Interface mutations in a minibinder designed against myoglobin

Target, myoglobin: MGLSDQEWQQVLTIWGKVESDIAGHGHAILMRLFQDHPETLDRFEKFKGLTTPEQMKASEELKKHGVTVLTQLGKILKQKGKHEAELKPLAQTHATKHKIPVKYLEFISEVIIKVIAEKHSADFGADSQAAMKKALELFRNDMASKYKEFGFQG

Starting binder, 87 residues: MSEYRRENRDQLFDQVDALSDNADEVKAALDEAFDLADDIERNGEGTLEDVAEAFQRAADVAEGDAVAELIAMNAYLVLTFLARLRQ

Modelled complex:
């Protein structure tokens, strides 16, 4: 259920290219997220006023948020590149109060792959895209499992 | 505080200052969470559940803010690290 060494290598190789311009990638990803999934703006009170691409491009706060999101995600992916990630069965829904918002992470995972594919089409082919999709799914599933294991629900 | 947690905390605090209307309250709750994590790492004192609840309180204070998602990601990183350390 986890990724092979080759798949992790493909994930970490493309992530290295993302790291050459984290700010640019993060900014583009958040802009694309709001474009593809405009309902997500309801979760971002500070960004609700960004209704046009020009406003989003001009927002330094959005850019800084993107830097932080991708920096944290990169740390997560590098942990899982040590070959121990695996999916755990999940019985819970996403609907419980105060749960980590898994639906948002599903949307941003989709957008991450689209944006990277657009920016790195020569280096991010179908096999690498499939590997990245698996890595992001493992992260989301492991986070949900760790949430249940550690009792985040009071 | 370990280098790992310090770097993550500093980035998160910068975002809280930039994006949260109640940054002081959010940071106070985050300080509690990171202090509890430090106690576990340094001397084994405390529980992962207490750390998780402290991060949840910080996310609740930030509900509706862009930083709530970053708090959740930081909680995941901290708790995953501590769980492996205690193994």
């Amino acid at each position: 259920m986890g990724l092979s060494d080759q798949e992790w290598q493909q994930v970490l190789t493309i992530w290295g290219k993302v790291e050459s311009d984290i700010a640019g990638h993060g900014h583009a990803i958040l802009m694309r997220l709001f474009q593809d999934h405009p309902e997500t703006l309801d979760r971002f009170e500070k960004f609700k006023g960004l209704t046009t691409p020009e406003q989003m491009k001009a927002s330094e706060e959005l850019k800084k948020h993107g830097v932080t999101v991708l920096t944290q995600l990169g740390k997560i992916l590098k942990q899982k590149g040590k070959h121990e990630a695996e999916l755990k069965p999940l019985a819970q829904t996403h609907a419980t109060k105060h749960k980590i918002p898994v639906k948002y992470l599903e949307f941003i995972s989709e957008v991450i792959i689209k944006v990277i594919a657009e920016k790195h089409s020569a280096d991010f082919g179908a096999d690498s895209q499939a590997a990245m999709k698996k890595a992001l799914e493992l992260f989301r599933n492991d986070m949900a499992s760790k949430y249940k294991e550690f009792g985040f629900q009071g | 505080m370990s280098e790992y947690r310090r770097e993550n905390r500093d980035q998160l605090f910068d975002q809280v200052d930039a994006l949260s209307d109640n940054a002081d309250e959010v940071k106070a709750a985050l300080d509690e969470a990171f202090d509890l994590a430090d106690d576990i790492e340094r001397n084994g004192e405390g529980t992962l559940e207490d750390v998780a609840e402290a991060f949840q309180r910080a996310a609740d204070v930030a509900e509706g803010d862009a930083v709530a998602e970053l708090i959740a990601m930081n909680a995941y990183l901290v708790l995953t690290f501590l769980a492996r350390l205690r193994q």

In the starting model, binder helix 4 lay across a largely nonpolar site that included target F44, V69, L73, I76, F139 and M143. Binder helix 1 made mostly polar contacts with target H65, Q72, K75 and Q79, and binder D21 formed a salt bridge with target K46. All structures and outcomes here were computed, and none was measured in an experiment.

Each variant was made from, and compared with, the best design so far, called the incumbent. Its mutations were carried forward only if it replaced the incumbent. Mutations always refer to the binder.

1. Q56D+A72D+Y76F was evaluated for its effect on binding, and the prediction was unfavorable. Binder Y76 had rested against target I76, F139, M143 and K146 and hydrogen-bonded to target D142, whereas binder Q56 and A72 had made little or no contact. The variant could not be placed reliably, so the loss of the hydroxyl and the added negative charges all remained possible causes.

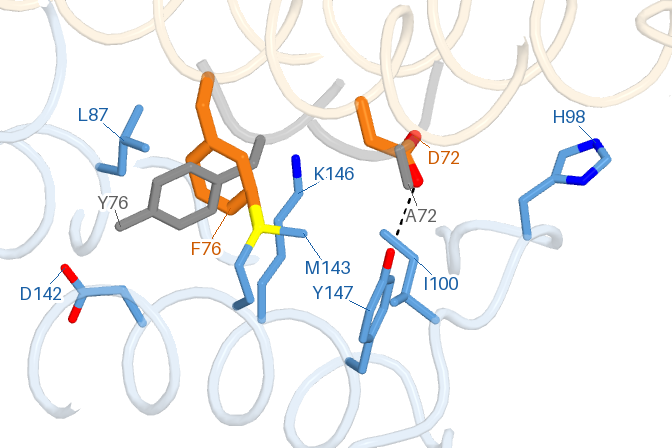
Y76F and A72D near target H98, D142, M143 and Y147, with old side chains gray, new ones orange and target residues blue. Here and below, any dashes link polar atoms that lie close in one sampled model; the text counts only contacts that most of the models share.

2. The interaction made by the Y76F variant was predicted to lose strength against the incumbent. No dependable binding geometry emerged. Phenylalanine kept the ring but lacked the hydroxyl that had bonded to target D142, suggesting that this bond helped to hold the starting arrangement.

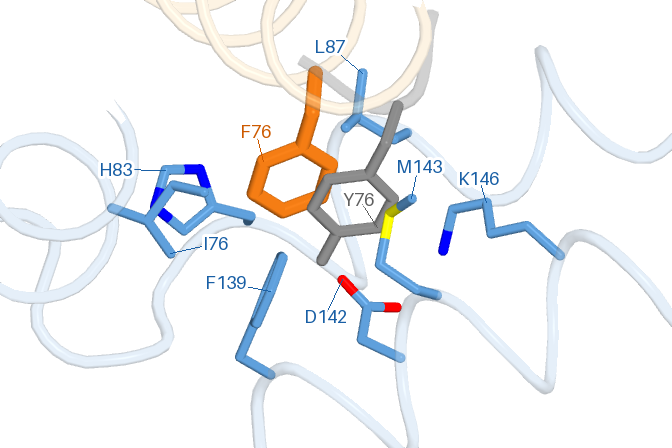
Y76F with target I76, F139, D142 and M143.

3. For A66F+Y76F, predicted binding was essentially unaffected, and the incumbent stayed. Binder A66 had touched target F44, and F66 also reached target T40, R43 and Y104. The binder shifted, with its F76 meeting target H83 and L87 and its L19 leaving target F47 and H65. Comparison with variant 2 indicated that A66F offset the cost of Y76F, perhaps through broader packing.

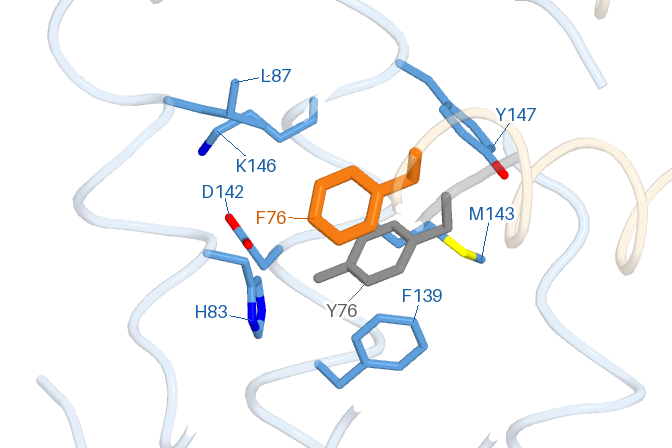
Y76F with target H83, L87, F139 and D142.

4. With M73W+L79R introduced, binding was expected to weaken greatly. Binder M73 had fitted against target Q72 and L73, and binder L79 against target F150 and F152. The variant's placement was uncertain. A bulky indole may have crowded the first patch, or a charge may have suited the aromatic patch poorly.

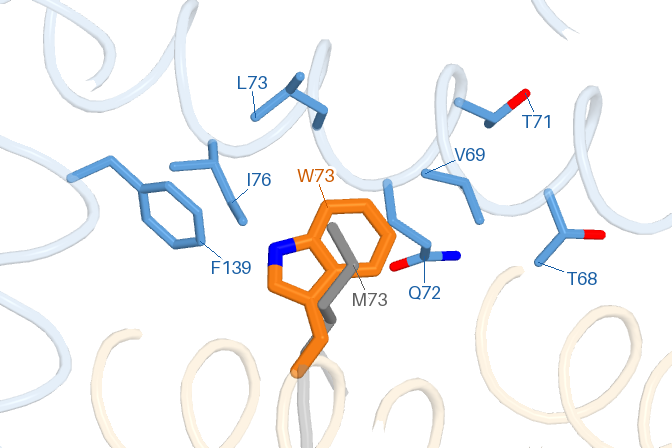
M73W overlaid on the incumbent's pose, near target V69, Q72, L73 and I76.

5. Q56E+L77I came next and made little difference to predicted binding, so neither mutation was kept. Binder E56 contacted target F152, which Q56 had only grazed. Binder I77 retained the leucine's contacts with target Q72 and I76 but not K75, and binder Q11 lost its hydrogen bond to target Q72. The gains and losses may have cancelled.

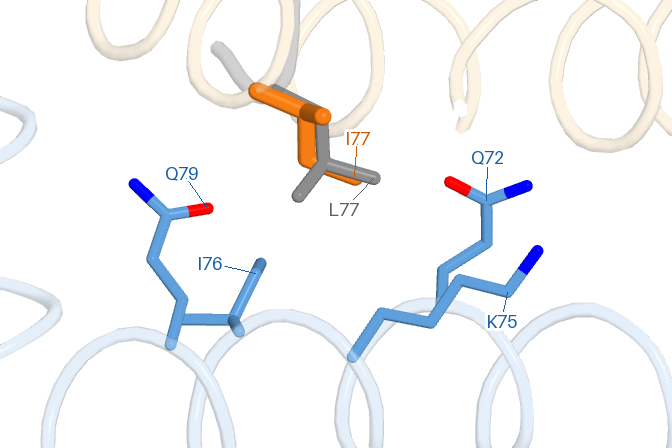
L77I with target Q72, K75, I76 and Q79.

6. When E49N+G64E was assessed for binding, the computed call was unfavorable. Binder E49 had only brushed target F150 and G151, as binder G64 had target R43, and the variant gave no trustworthy complex. These sparse contacts did not explain the loss.

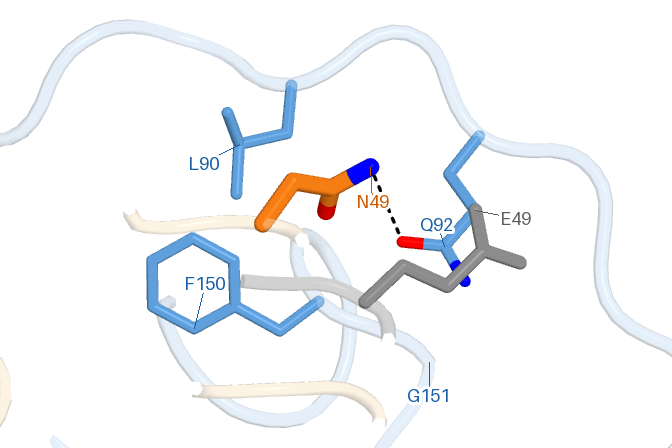
E49N with target L90, Q92, F150 and G151.

7. The modelled interaction of A59D+G64A+E69F gained strength, and this variant became the incumbent. Binder E69 had formed a salt bridge with target R43 and touched target P101 and Y104. In a shifted pose, binder F69 lay against the nonpolar target V69 and I100, while binder D65 took over the salt bridge. Binder D59, unlike the alanine, engaged target H98, including through a backbone hydrogen bond, and binder A64 made no steady contact. Covering a hydrophobic patch while preserving the charge pair plausibly helped, although no mutation was tested alone.

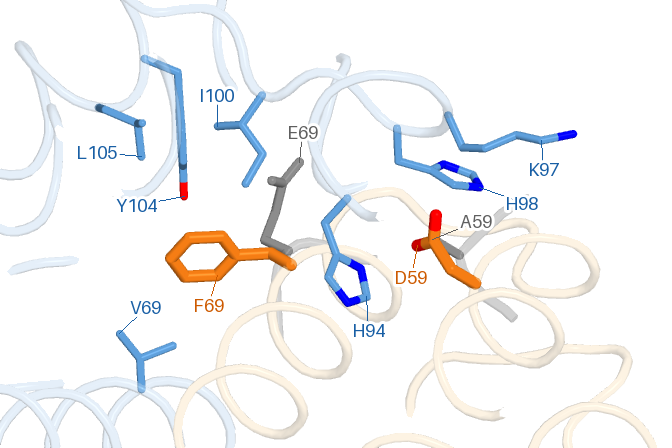
E69F and A59D with target V69, H98, I100 and Y104.

8. The result for D59T+L79A was much poorer predicted binding. Binder D59 had engaged target H98, while binder L79 by now only skimmed target L87 and L90. With no reliable structure, the cause stayed open. Threonine is less suited to helices, and shortening the leucine may have loosened the binder's own packing.

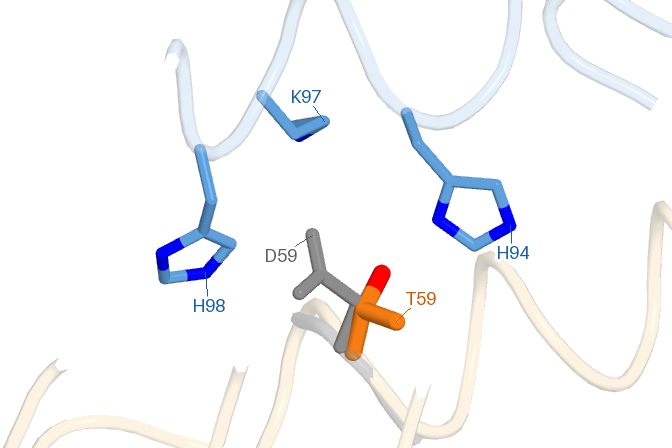
D59T overlaid on the incumbent's pose, beside target H94, K97 and H98.

9. Introducing F69V+I71K was predicted to weaken binding sharply. The variant found no well-defined position on the target. Valine may have been too short to replace binder F69 against target V69 and I100. Binder I71 had no steady target contact, so lysine there may instead have disturbed the binder's fold.

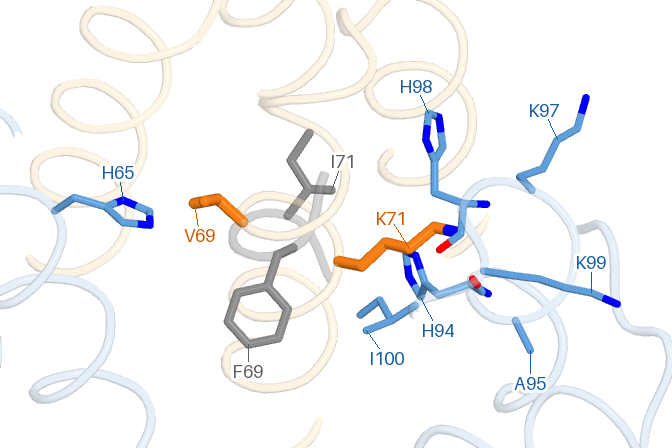
F69V and I71K overlaid on the incumbent's pose, near target H65, H98 and I100.

10. A72D+R84E helped predicted binding, and both mutations were carried forward. Binder A72 had scarcely reached target M143, whereas D72 hydrogen-bonded to target Y147. Binder R84 had bonded to the backbone of target K82, a residue of like charge, whereas E84 formed a salt bridge with that lysine and touched target H83. Binder F69 also exchanged target V69 for F139 and M143. Either new polar pairing could have contributed. A72D had been part of unfavorable variant 1, but with other partners and before the pose shifted.

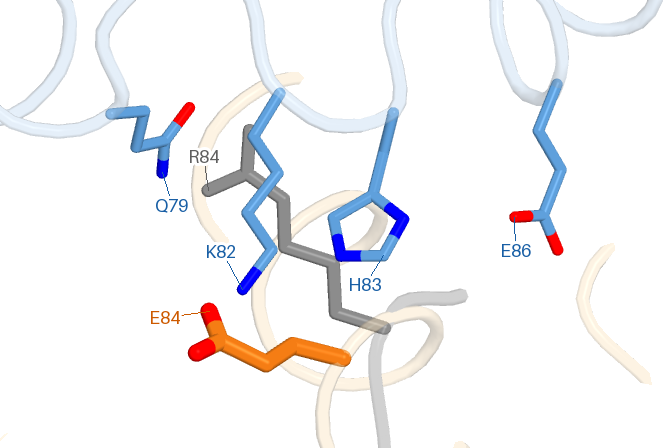
R84E with target Q79, K82, H83 and E86.

11. E63Q+F69M was evaluated, and the binding prediction was strongly unfavorable. Binder E63 had been marginal to target H98, but binder F69 had nestled among target I100, F139 and M143. No credible pose was obtained. Replacing the rigid ring with a flexible chain seemed the likelier cause, though it was not isolated.

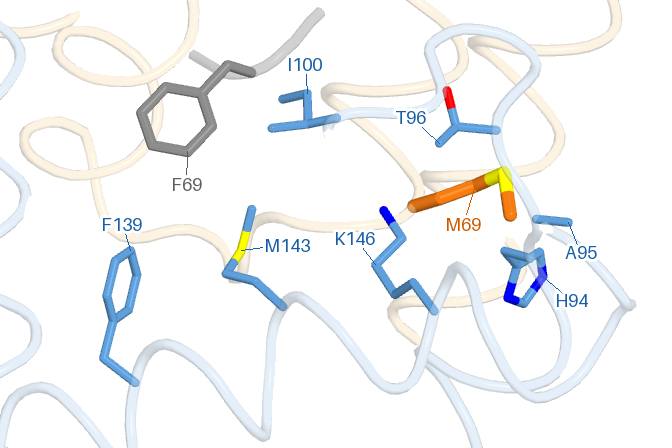
F69M overlaid on the incumbent's pose, among target I100, F139 and M143.

12. The computed interaction of D60H+L77F lost strength against the incumbent. Binder D60 had made a backbone hydrogen bond to target K97, whereas H60 hardly reached target K99. Binder F77 kept the leucine's contacts with target K75 and I76 but traded target Q72 for Q79. Binder E49 and Q56 lost their packing against target L90 and H94, respectively, and new contacts elsewhere apparently did not compensate.

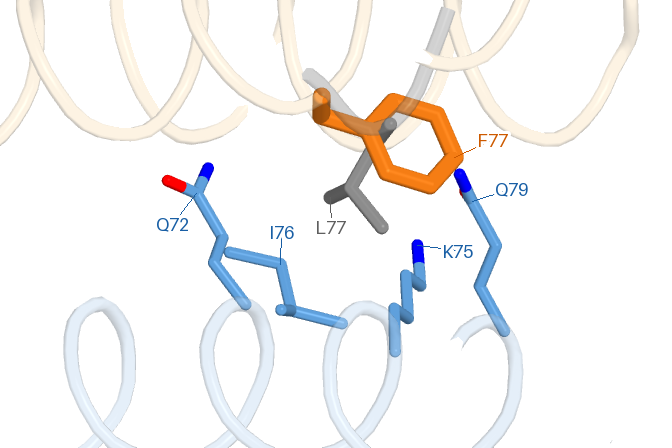
L77F with target Q72, K75, I76 and Q79.

13. For E63K+N74D, the verdict was far poorer predicted binding. Binder N74 had hydrogen-bonded to target Q72, and binder E63 had lain at the edge of target H98. The variant's binding mode was unresolved. Aspartate lacks the amide's hydrogen-bond donor, and the new lysine may have been repelled by target K97 and K99, so either mutation could have been responsible.

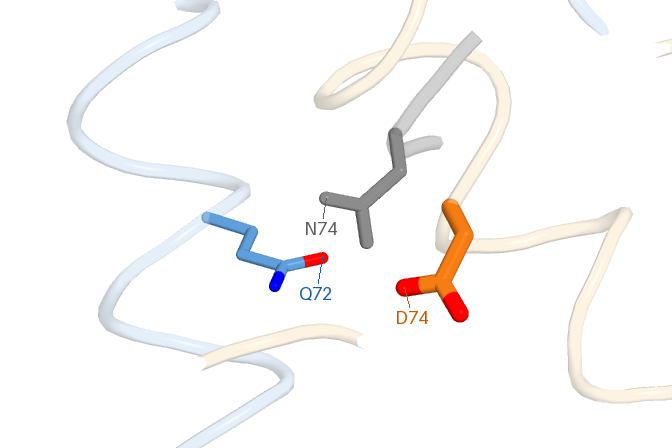
N74D overlaid on the incumbent's pose, beside target Q72.

14. With E63D introduced, binding was expected to stay about the same, and the incumbent was retained. Binder D63, like the glutamate, only grazed target H98, while binder D65 gained contact with target I100. The length of the acidic side chain seemed to matter little at this peripheral loop position.

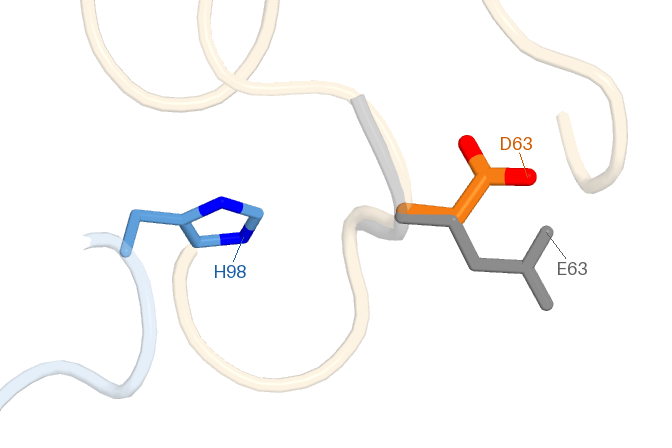
E63D beside target H98.

15. D72E improved predicted binding and entered the incumbent. Binder E72 gave up the aspartate's hydrogen bond to target Y147 and leaned on target M143. Binder F69 gained target Y104 and binder Q11 bonded to target Q72, although hydrogen bonds to target A95 and H98 were lost. The extra methylene may have fitted better beside the methionine while preserving the charge.

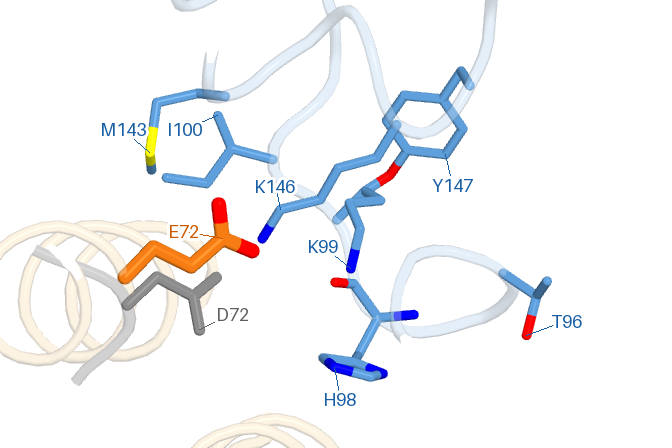
D72E with target H98, I100, M143 and Y147.

16. On evaluation of A68V+F69V+Y76G, the predicted effect on binding was severely unfavorable. Binder F69 had contacted target I100, Y104, L105 and F139, binder Y76 had covered target I76 and L87, and binder A68 had just reached target I100. The variant could not be positioned with confidence. Removing both rings probably stripped away central packing, and glycine may also have destabilized helix 4.

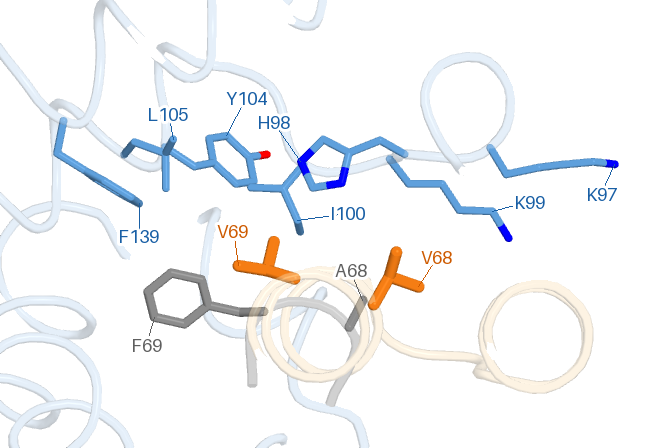
F69V and A68V overlaid on the incumbent's pose, near target I100, Y104, L105 and F139.

17. The modelled interaction of L19I+A66D+E84A roughly kept the incumbent's strength, and the variant was not adopted. Binder I19 retained target F47 but lost the leucine's contacts with target K46 and H65. Binder D66 touched target F44 as alanine had, and E84A removed the salt bridge to target K82. Gains elsewhere, including a salt bridge from binder D14 to target K64, may have balanced these losses.

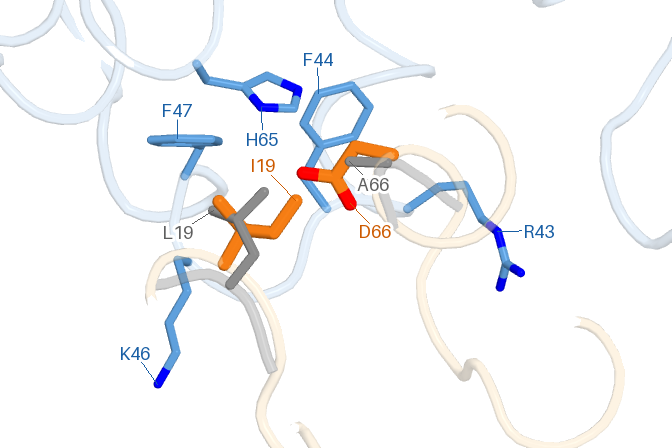
L19I and A66D with target F44, K46, F47 and H65.

18. The outcome for S20T+A66D was improved predicted binding, and both mutations were kept. Binder S20 had made only glancing contact with target K46, whereas T20 hydrogen-bonded to target E45, as did the backbone of binder D21. Binder D66 kept the alanine's contact with target F44 and added target H65. Better anchoring of the binder loop was a plausible reason, but neither this variant nor variant 17 separated the effects of the two mutations.

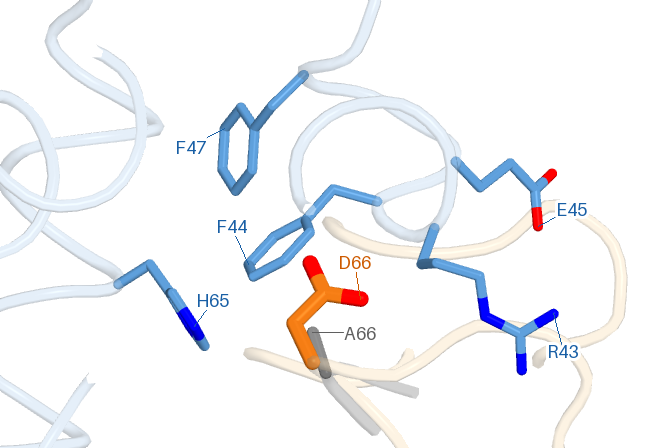
A66D with target R43, F44, E45 and H65.

Variant 18 was the best design overall, with a confidently modelled interface and far better predicted binding than the start. Relative to the starting binder, it carried S20T+A59D+G64A+A66D+E69F+A72E+R84E.

Final binder: MSEYRRENRDQLFDQVDALTDNADEVKAALDEAFDLADDIERNGEGTLEDVAEAFQRADDVAEADDVAFLIEMNAYLVLTFLAELRQ

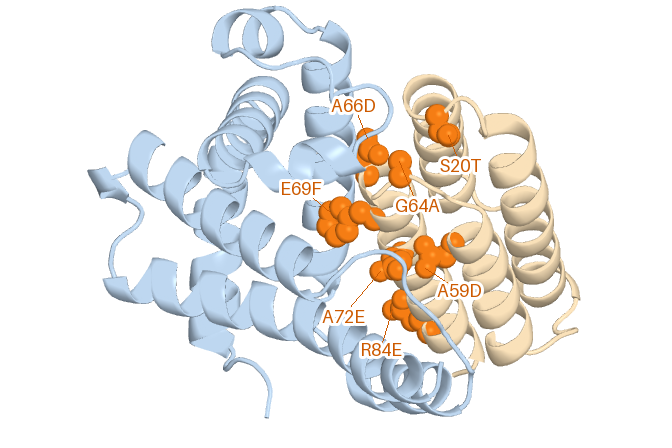
The whole final complex, with the target pale blue, the binder pale orange and side chains that differ from the start as orange spheres.

Taken together, the predictions favored a hydrophobic face on binder helix 4. They favored an aromatic ring at binder position 69, against target I100, Y104, L105, F139 and M143, and tyrosine at binder position 76, against target I76, L87 and F139. Binder L70, M73 and L77 supplied nonaromatic packing along the target helix running from H65 to I76.

Around that face, the favored designs carried polar and often acidic side chains. Binder D14, D21, D65 and E84 paired with target K64, K46, R43 and K82, respectively, and binder Q15, T20 and N74 hydrogen-bonded to target H65, E45 and Q72. At binder position 72, beside target H98 and M143, glutamate was preferred to aspartate in the only gain over an incumbent traced to a single mutation.

The predictions disfavored removing the hydroxyl of binder Y76 in the starting pose without compensation. They also went against variants that replaced the ring of binder F69, put bulky aromatics at binder positions 73 or 77, or introduced charge at binder positions 71, 74 or 79. Those changes always came with other mutations, so their individual costs remained uncertain.